Interviewer: What chemical problem does this site pose?

Designer: The target, a DUF86 domain-containing protein from Bacteroidales, presents a mostly helical surface where nonpolar side chains lie among lysines and acids. A binder has to cover the greasy parts without burying charges unpaired. All structures and mutation effects here come from computer prediction, not measurement.

Interviewer: The target sequence is: MREEIRNVGRLEHMLQAINVLLEYRDKYSETDIKNDPILFFGFAKHIEIIGEAAYKLTLEYKAQHKEAPWAPIEKMRHILVHGYYKIDKDSVMQVLKEDIEPLKPIIQKLFDEELEKHKDEI

The starting nanobody is: EVQLVESGGGLVQAGGFLRLSCELRGSFESLYPIAWFRQAPGKEREFVAGMDMFGNTAEFVKGRFTISRDNAKSTVYLQMSSLKPEDTAIYFCARGEDFDTIKDPSEIDYWGRGTQVTVSS

Structure prediction before any mutation:
Amino acid sequence: MREEIRNVGRLEHMLQAINVLLEYRDKYSETDIKNDPILFFGFAKHIEIIGEAAYKLTLEYKAQHKEAPWAPIEKMRHILVHGYYKIDKDSVMQVLKEDIEPLKPIIQKLFDEELEKHKDEI
Amino acid sequence: EVQLVESGGGLVQAGGFLRLSCELRGSFESLYPIAWFRQAPGKEREFVAGMDMFGNTAEFVKGRFTISRDNAKSTVYLQMSSLKPEDTAIYFCARGEDFDTIKDPSEIDYWGRGTQVTVSS
């Protein structure tokens, strides 16, 4: 029953991670991001956080909100499963350049709507 | 709307090489796992190679076929080498939702129209 209320927090975690990714992407060049192991790990970890939060959204919620590509977003949680040194950095940079920014308005709208829907219980 | 457009098929002699291309059209296309399947006459579609958003690959034709991606062109490639007559088939580009199930044709959401590869003796 209270599982729907937890979706608000999961959407918020996605937005927080998206915002960190976009802020740091804009601060650093692609070369800097790929060649600094601490910086690149920070990017990979925040992609993982987006995926984990999306994975934890209820199935009913995701079925009703197909404006986001939930299935591939959930798989972002696996970015580190095979270890840091197995990550294809060019593929991660493509996700950062092309896919994270378009997600922001989608997730922001979903969060605002879900927060309003449940505001008296939070 | 999602579209997968294959090209690069043709007639080639055994031992030769071809590169197939799959142009990806749609939103968030680089997030989805992409695979190549092939279908020989009278046979079922079989998995050839797949790639996820992080560049992880799975290959059925070990050592001869390599999947790759050019992110700037939204294009996935199948580089085929040391071609044999038994590689003759229609080759399909395919998009699924889950790389772990991409080898199963029933888990594919979108198929290209296919491109014919014919390998002569």

Both are numbered sequentially, without an antibody scheme. What does G55S+D98N do to the binder?

Designer: G55 in CDR2 grazes target D88 and S91, while D98 in CDR3 forms a salt bridge with target K75. The variant is predicted to diminish binding. S55 and N98 make only glancing contacts, and binder R69 loses its hydrogen bond to S91. Removing the charge pair may hurt, but the mutations are not separated.

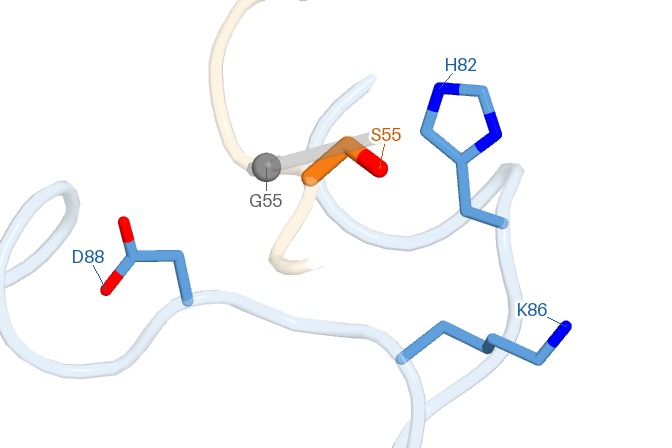
G55S near target H82, K86 and D88, with the old side chain gray, the new one orange and target residues blue. Dashes in these pictures mark polar contacts in a single prediction; the discussion ignores those that don't recur across predictions.

Interviewer: And M53S?

Designer: M53 in CDR2 rests against target P72, K75, M76 and V95. Serine scores far below the parent sequence and yields no reliable pose. It is probably too short and polar to replace that packing.

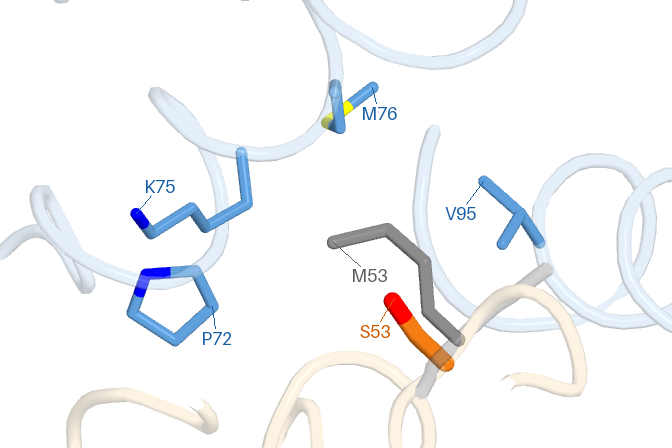
M53S with target P72, K75, M76 and V95.

Interviewer: What about E29K+N56E?

Designer: Neither E29 in CDR1 nor N56 in CDR2 touches the target consistently. Together the mutations are expected to enhance affinity, and both enter the parent sequence. K29 only brushes target D99, and E56 target H82. A better charge match is possible, but these faint contacts do not explain the gain.

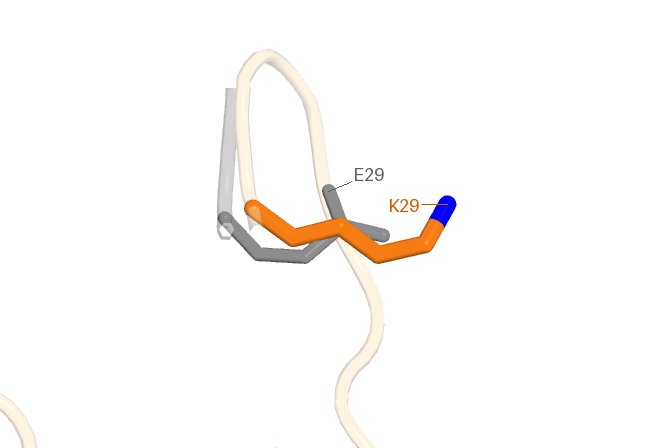
E29K, with no target residue close enough to be drawn.

Interviewer: How does F28V fare?

Designer: F28 in CDR1 lies on a nonpolar patch of target P69, P102, L103 and I106. Valine is predicted to destabilize the complex severely, and no dependable pose emerges. Though hydrophobic, it likely cannot span the surface the ring covers.

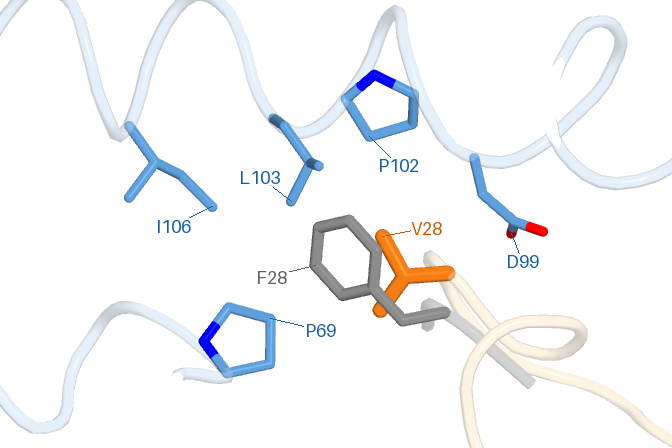
F28V with target P69, D99, P102, L103 and I106.

Interviewer: Suppose we take F28W+S30Y.

Designer: F28 occupies that patch, and nearby S30 hydrogen-bonds to target D99. This variant scores below the parent sequence. The pose shifts: W28 keeps P69 and L103 but trades P102 and I106 for contacts that include P72, I73 and M76, while Y30 meets S91 and Q94. The added bulk may force a poorer arrangement, though either ring could be responsible.

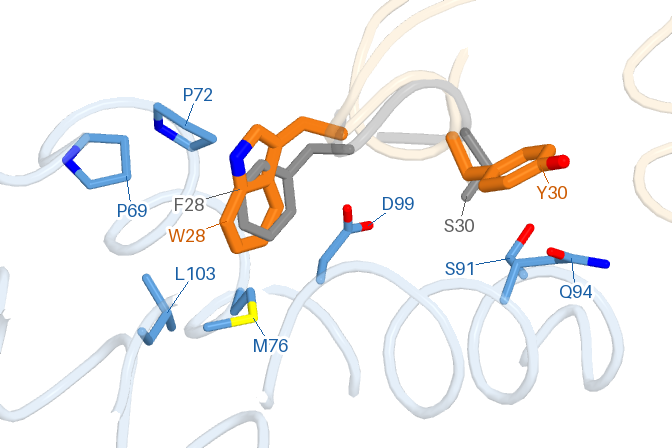
F28W+S30Y with target P69, P72, M76, S91, Q94, D99 and L103.

Interviewer: What happens with Y32R+E97F?

Designer: Y32 in CDR1 leans on target P72, and E97 in CDR3 on target A71. The pair is expected to reduce affinity sharply, leaving no trustworthy pose. Replacing a ring against proline with a charged side chain could be costly, but I cannot assign the loss to one mutation.

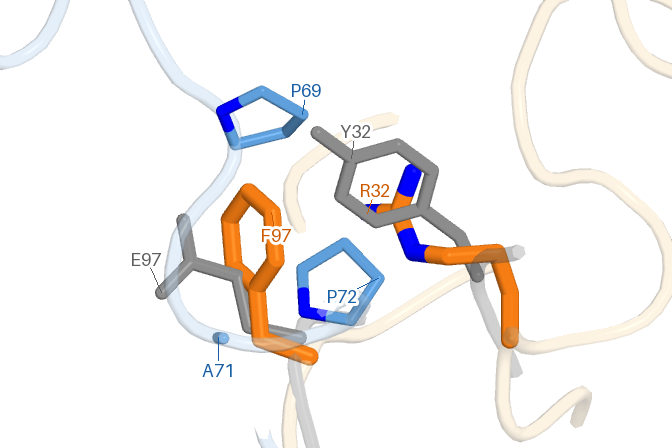
Y32R+E97F with target P69, A71 and P72.

Interviewer: And F28P?

Designer: This replaces the ring contacting target P69, P102, L103 and I106. It is predicted to diminish binding greatly, and the placement becomes uncertain. Proline has little reach and also constrains the backbone, so both packing and loop shape may suffer.

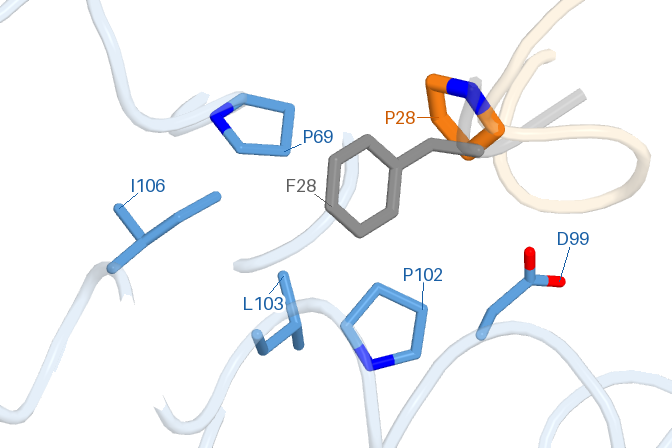
F28P with target P69, D99, P102, L103 and I106.

Interviewer: How about the combination F28V+S30Y?

Designer: It alters both the ring on the nonpolar patch and the serine bonded to target D99. It scores below the parent sequence, though less drastically than F28V alone. V28 touches only D99, whereas Y30 hydrogen-bonds to Q94 and lies along V95 and E98. Those tyrosine contacts seem to compensate partly for the vacated patch.

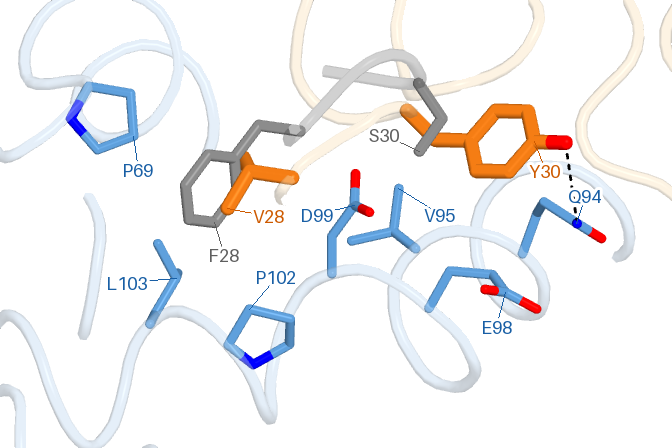
F28V+S30Y with target P69, Q94, V95, E98, D99, P102 and L103.

Interviewer: What does E97Y do?

Designer: E97 has just its contact with target A71. Tyrosine is predicted to boost binding substantially and joins the parent sequence. Y97 nestles against K66, P69 and A71 and hydrogen-bonds to the backbone of A68 and W70. Binder L31 and Y32 also reach P69. Tyrosine probably suits this loop-to-helix junction by supplying both a flat packing surface and a hydroxyl for exposed backbone groups.

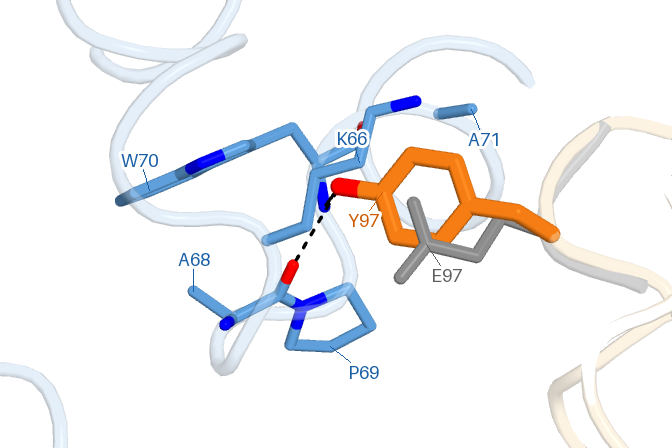
E97Y with target K66, A68, P69, W70 and A71.

Interviewer: And S27P+Y97L?

Designer: S27 in CDR1 skims target P102, while Y97 makes the packing and backbone bonds just described. The variant is expected to reduce affinity. P27 has no stable contact, and L97 merely grazes A71 and P72. Losing tyrosine's interactions is the likely cause, although the proline may contribute.

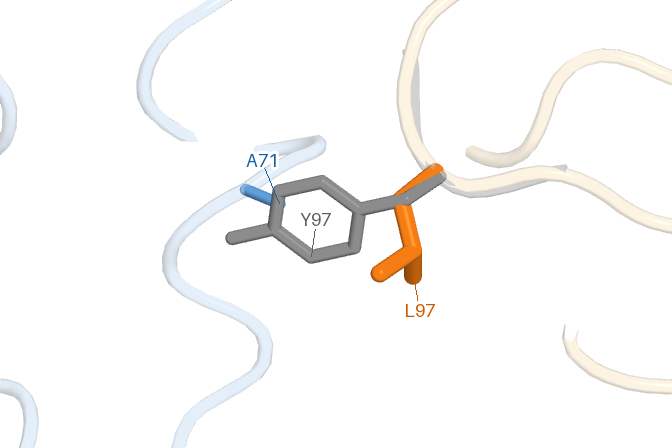
S27P+Y97L with target A71.

Interviewer: What does F28V do with Y97 present?

Designer: In this parent sequence F28 touches target P69, D99, P102, L103 and I106. Valine again scores far below it. A pose does form, but V28 retains only P102. The gain in CDR3 apparently cannot substitute for the CDR1 ring.

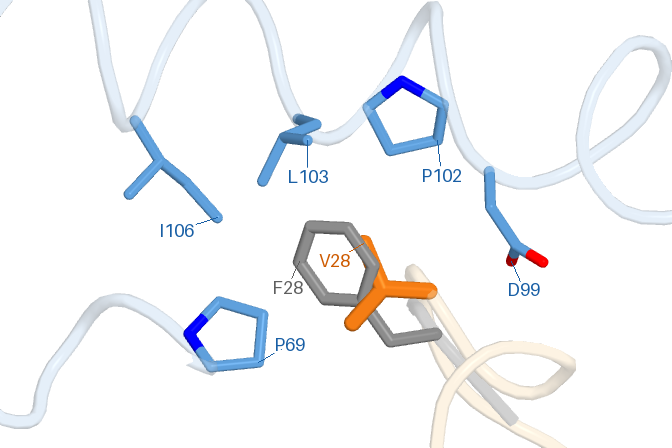
F28V with target P69, D99, P102, L103 and I106.

Interviewer: What about F54L?

Designer: F54 in CDR2 covers target K75, M76 and I79. Leucine is predicted to destabilize the complex markedly. L54 hardly reaches K75 and leaves the other residues, and a new salt bridge from binder D100 to K75 does not make up for it. The broad ring seems to matter beyond its hydrophobicity.

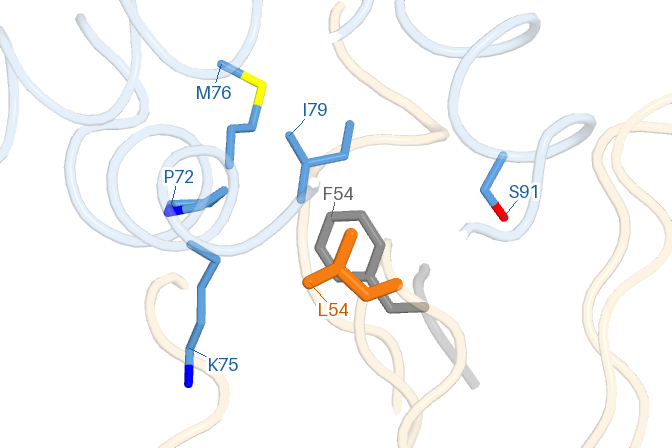
F54L with target P72, K75, M76, I79 and S91.

Interviewer: And F28Y?

Designer: That adds a hydroxyl to the ring lying between target P69 and I106. It is expected to reduce affinity greatly. Y28 keeps only P102 and L103, and binder Y97 loses its contact with K66 and its bond to A68. The hydroxyl may fit poorly in this nonpolar spot, disturbing the interface farther away.

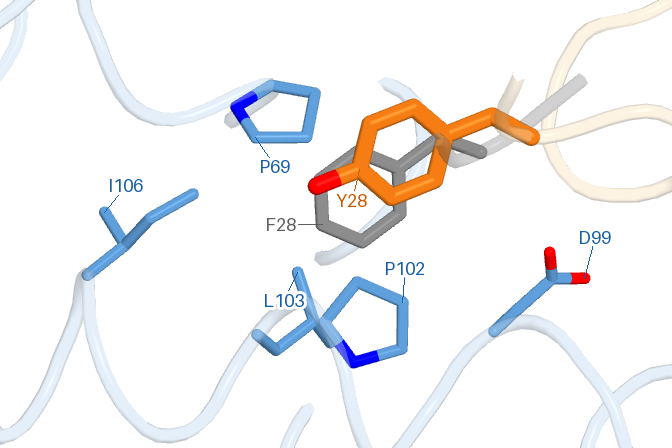
F28Y with target P69, D99, P102, L103 and I106.

Interviewer: How does M53T compare?

Designer: M53 now sits against target S91 and V95, with a backbone hydrogen bond to S91. Threonine scores far below the parent sequence. The bond survives but the packing disappears, as does the salt bridge from binder D52 to target K75. Like serine, threonine probably lacks the nonpolar reach.

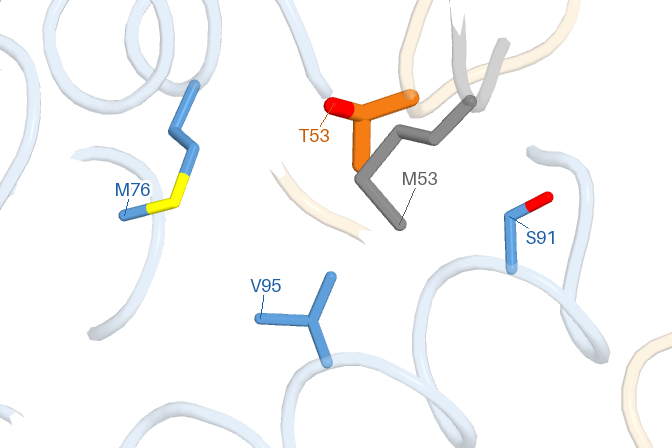
M53T with target M76, S91 and V95.

Interviewer: What follows from L31N+D52E?

Designer: L31 in CDR1 contacts target P69, P72 and D99, and D52 in CDR2 pairs with target K75. The variant is predicted to diminish binding strongly. The nanobody shifts, with N31 hydrogen-bonding to the P72 backbone and E52 to H82, while F28 slips off P102 and I106. The new bonds seem a poor exchange for packing and a salt bridge, though the individual effects are unknown.

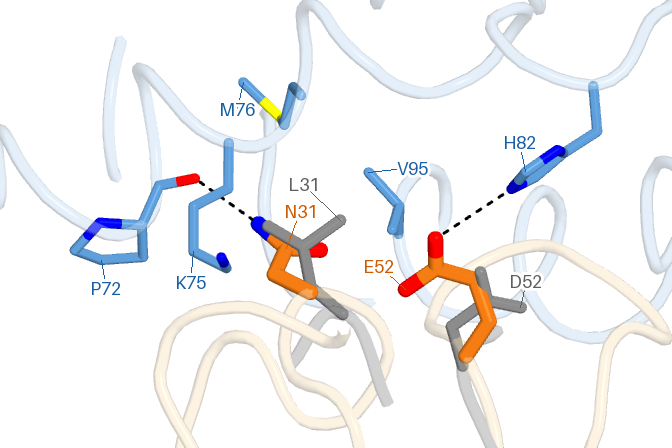
L31N+D52E with target P72, K75, M76, H82 and V95.

Interviewer: And M53Q?

Designer: It replaces the methionine against target S91 and V95 with a polar residue of similar length. That is predicted to destabilize the complex considerably. Q53 turns toward K75 and bonds to the P72 backbone, abandoning V95. Length alone appears insufficient, perhaps because an amide seeks polar partners.

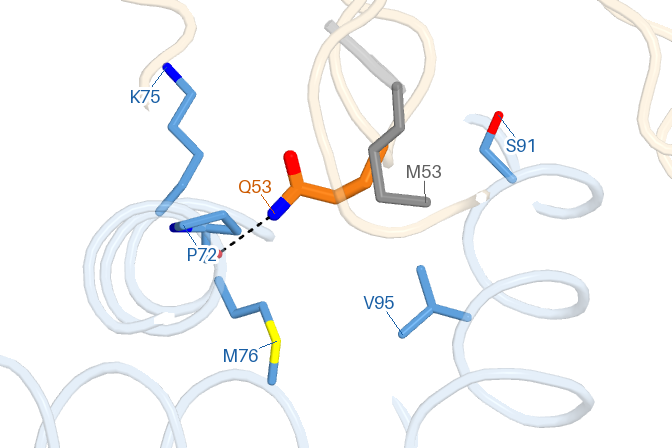
M53Q with target P72, K75, M76, S91 and V95.

Interviewer: What about M53Y?

Designer: Here a ring takes over methionine's place on target S91 and V95. It scores far below the parent sequence. Y53 keeps both contacts and hydrogen-bonds to the S91 backbone, but binder L31 loses P69 and P72. The rigid ring may displace its neighbors where flexible methionine fits among them.

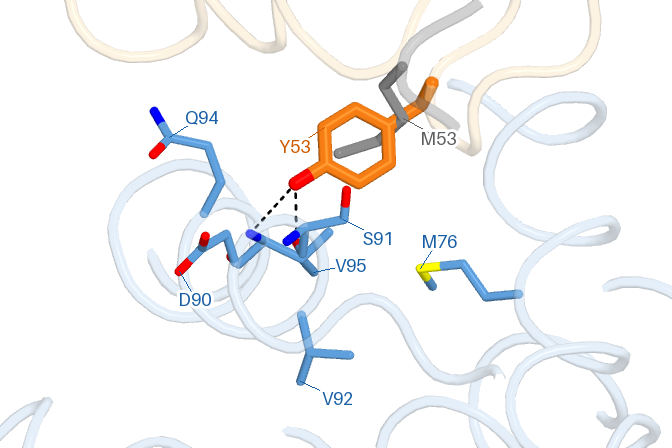
M53Y with target M76, D90, S91, V92, Q94 and V95.

Interviewer: Which design comes out best overall?

Designer: The one carrying E29K+N56E+E97Y. It scores far above the starting nanobody and has a confidently predicted interface, in which E56 also forms a salt bridge with target K75.

Its sequence is: EVQLVESGGGLVQAGGFLRLSCELRGSFKSLYPIAWFRQAPGKEREFVAGMDMFGETAEFVKGRFTISRDNAKSTVYLQMSSLKPEDTAIYFCARGYDFDTIKDPSEIDYWGRGTQVTVSS

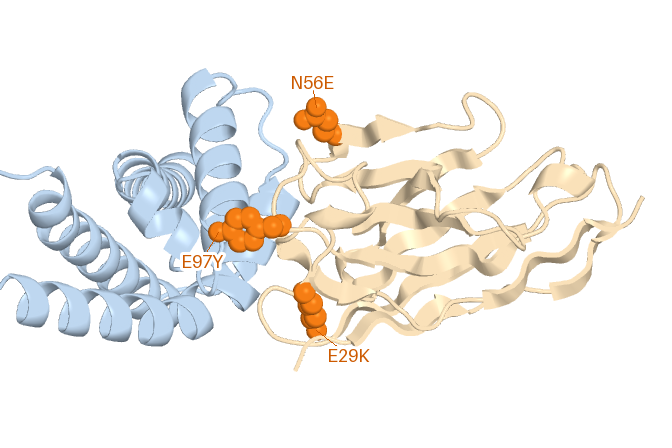
The final complex, with the target pale blue, the binder pale orange and side chains that differ from the start as orange spheres.

Interviewer: So what does this target want from a binder?

Designer: The predictions favor closely fitted nonpolar and aromatic side chains: phenylalanine at binder position 28 for target P69, P102, L103 and I106, methionine at 53 for S91 and V95, and phenylalanine at 54 for K75, M76 and I79. At 97 they favor tyrosine, which both packs and bonds to the backbone around A68 and W70.

With less certainty, since these change only in pairs, they support keeping binder L31 and Y32 against the target prolines, and acidic residues near target K75. Avoid shrinking F28 or F54, adding a hydroxyl to F28, or making position 53 polar or bulky. Fresh hydrogen bonds are not expected to repay lost packing on this surface.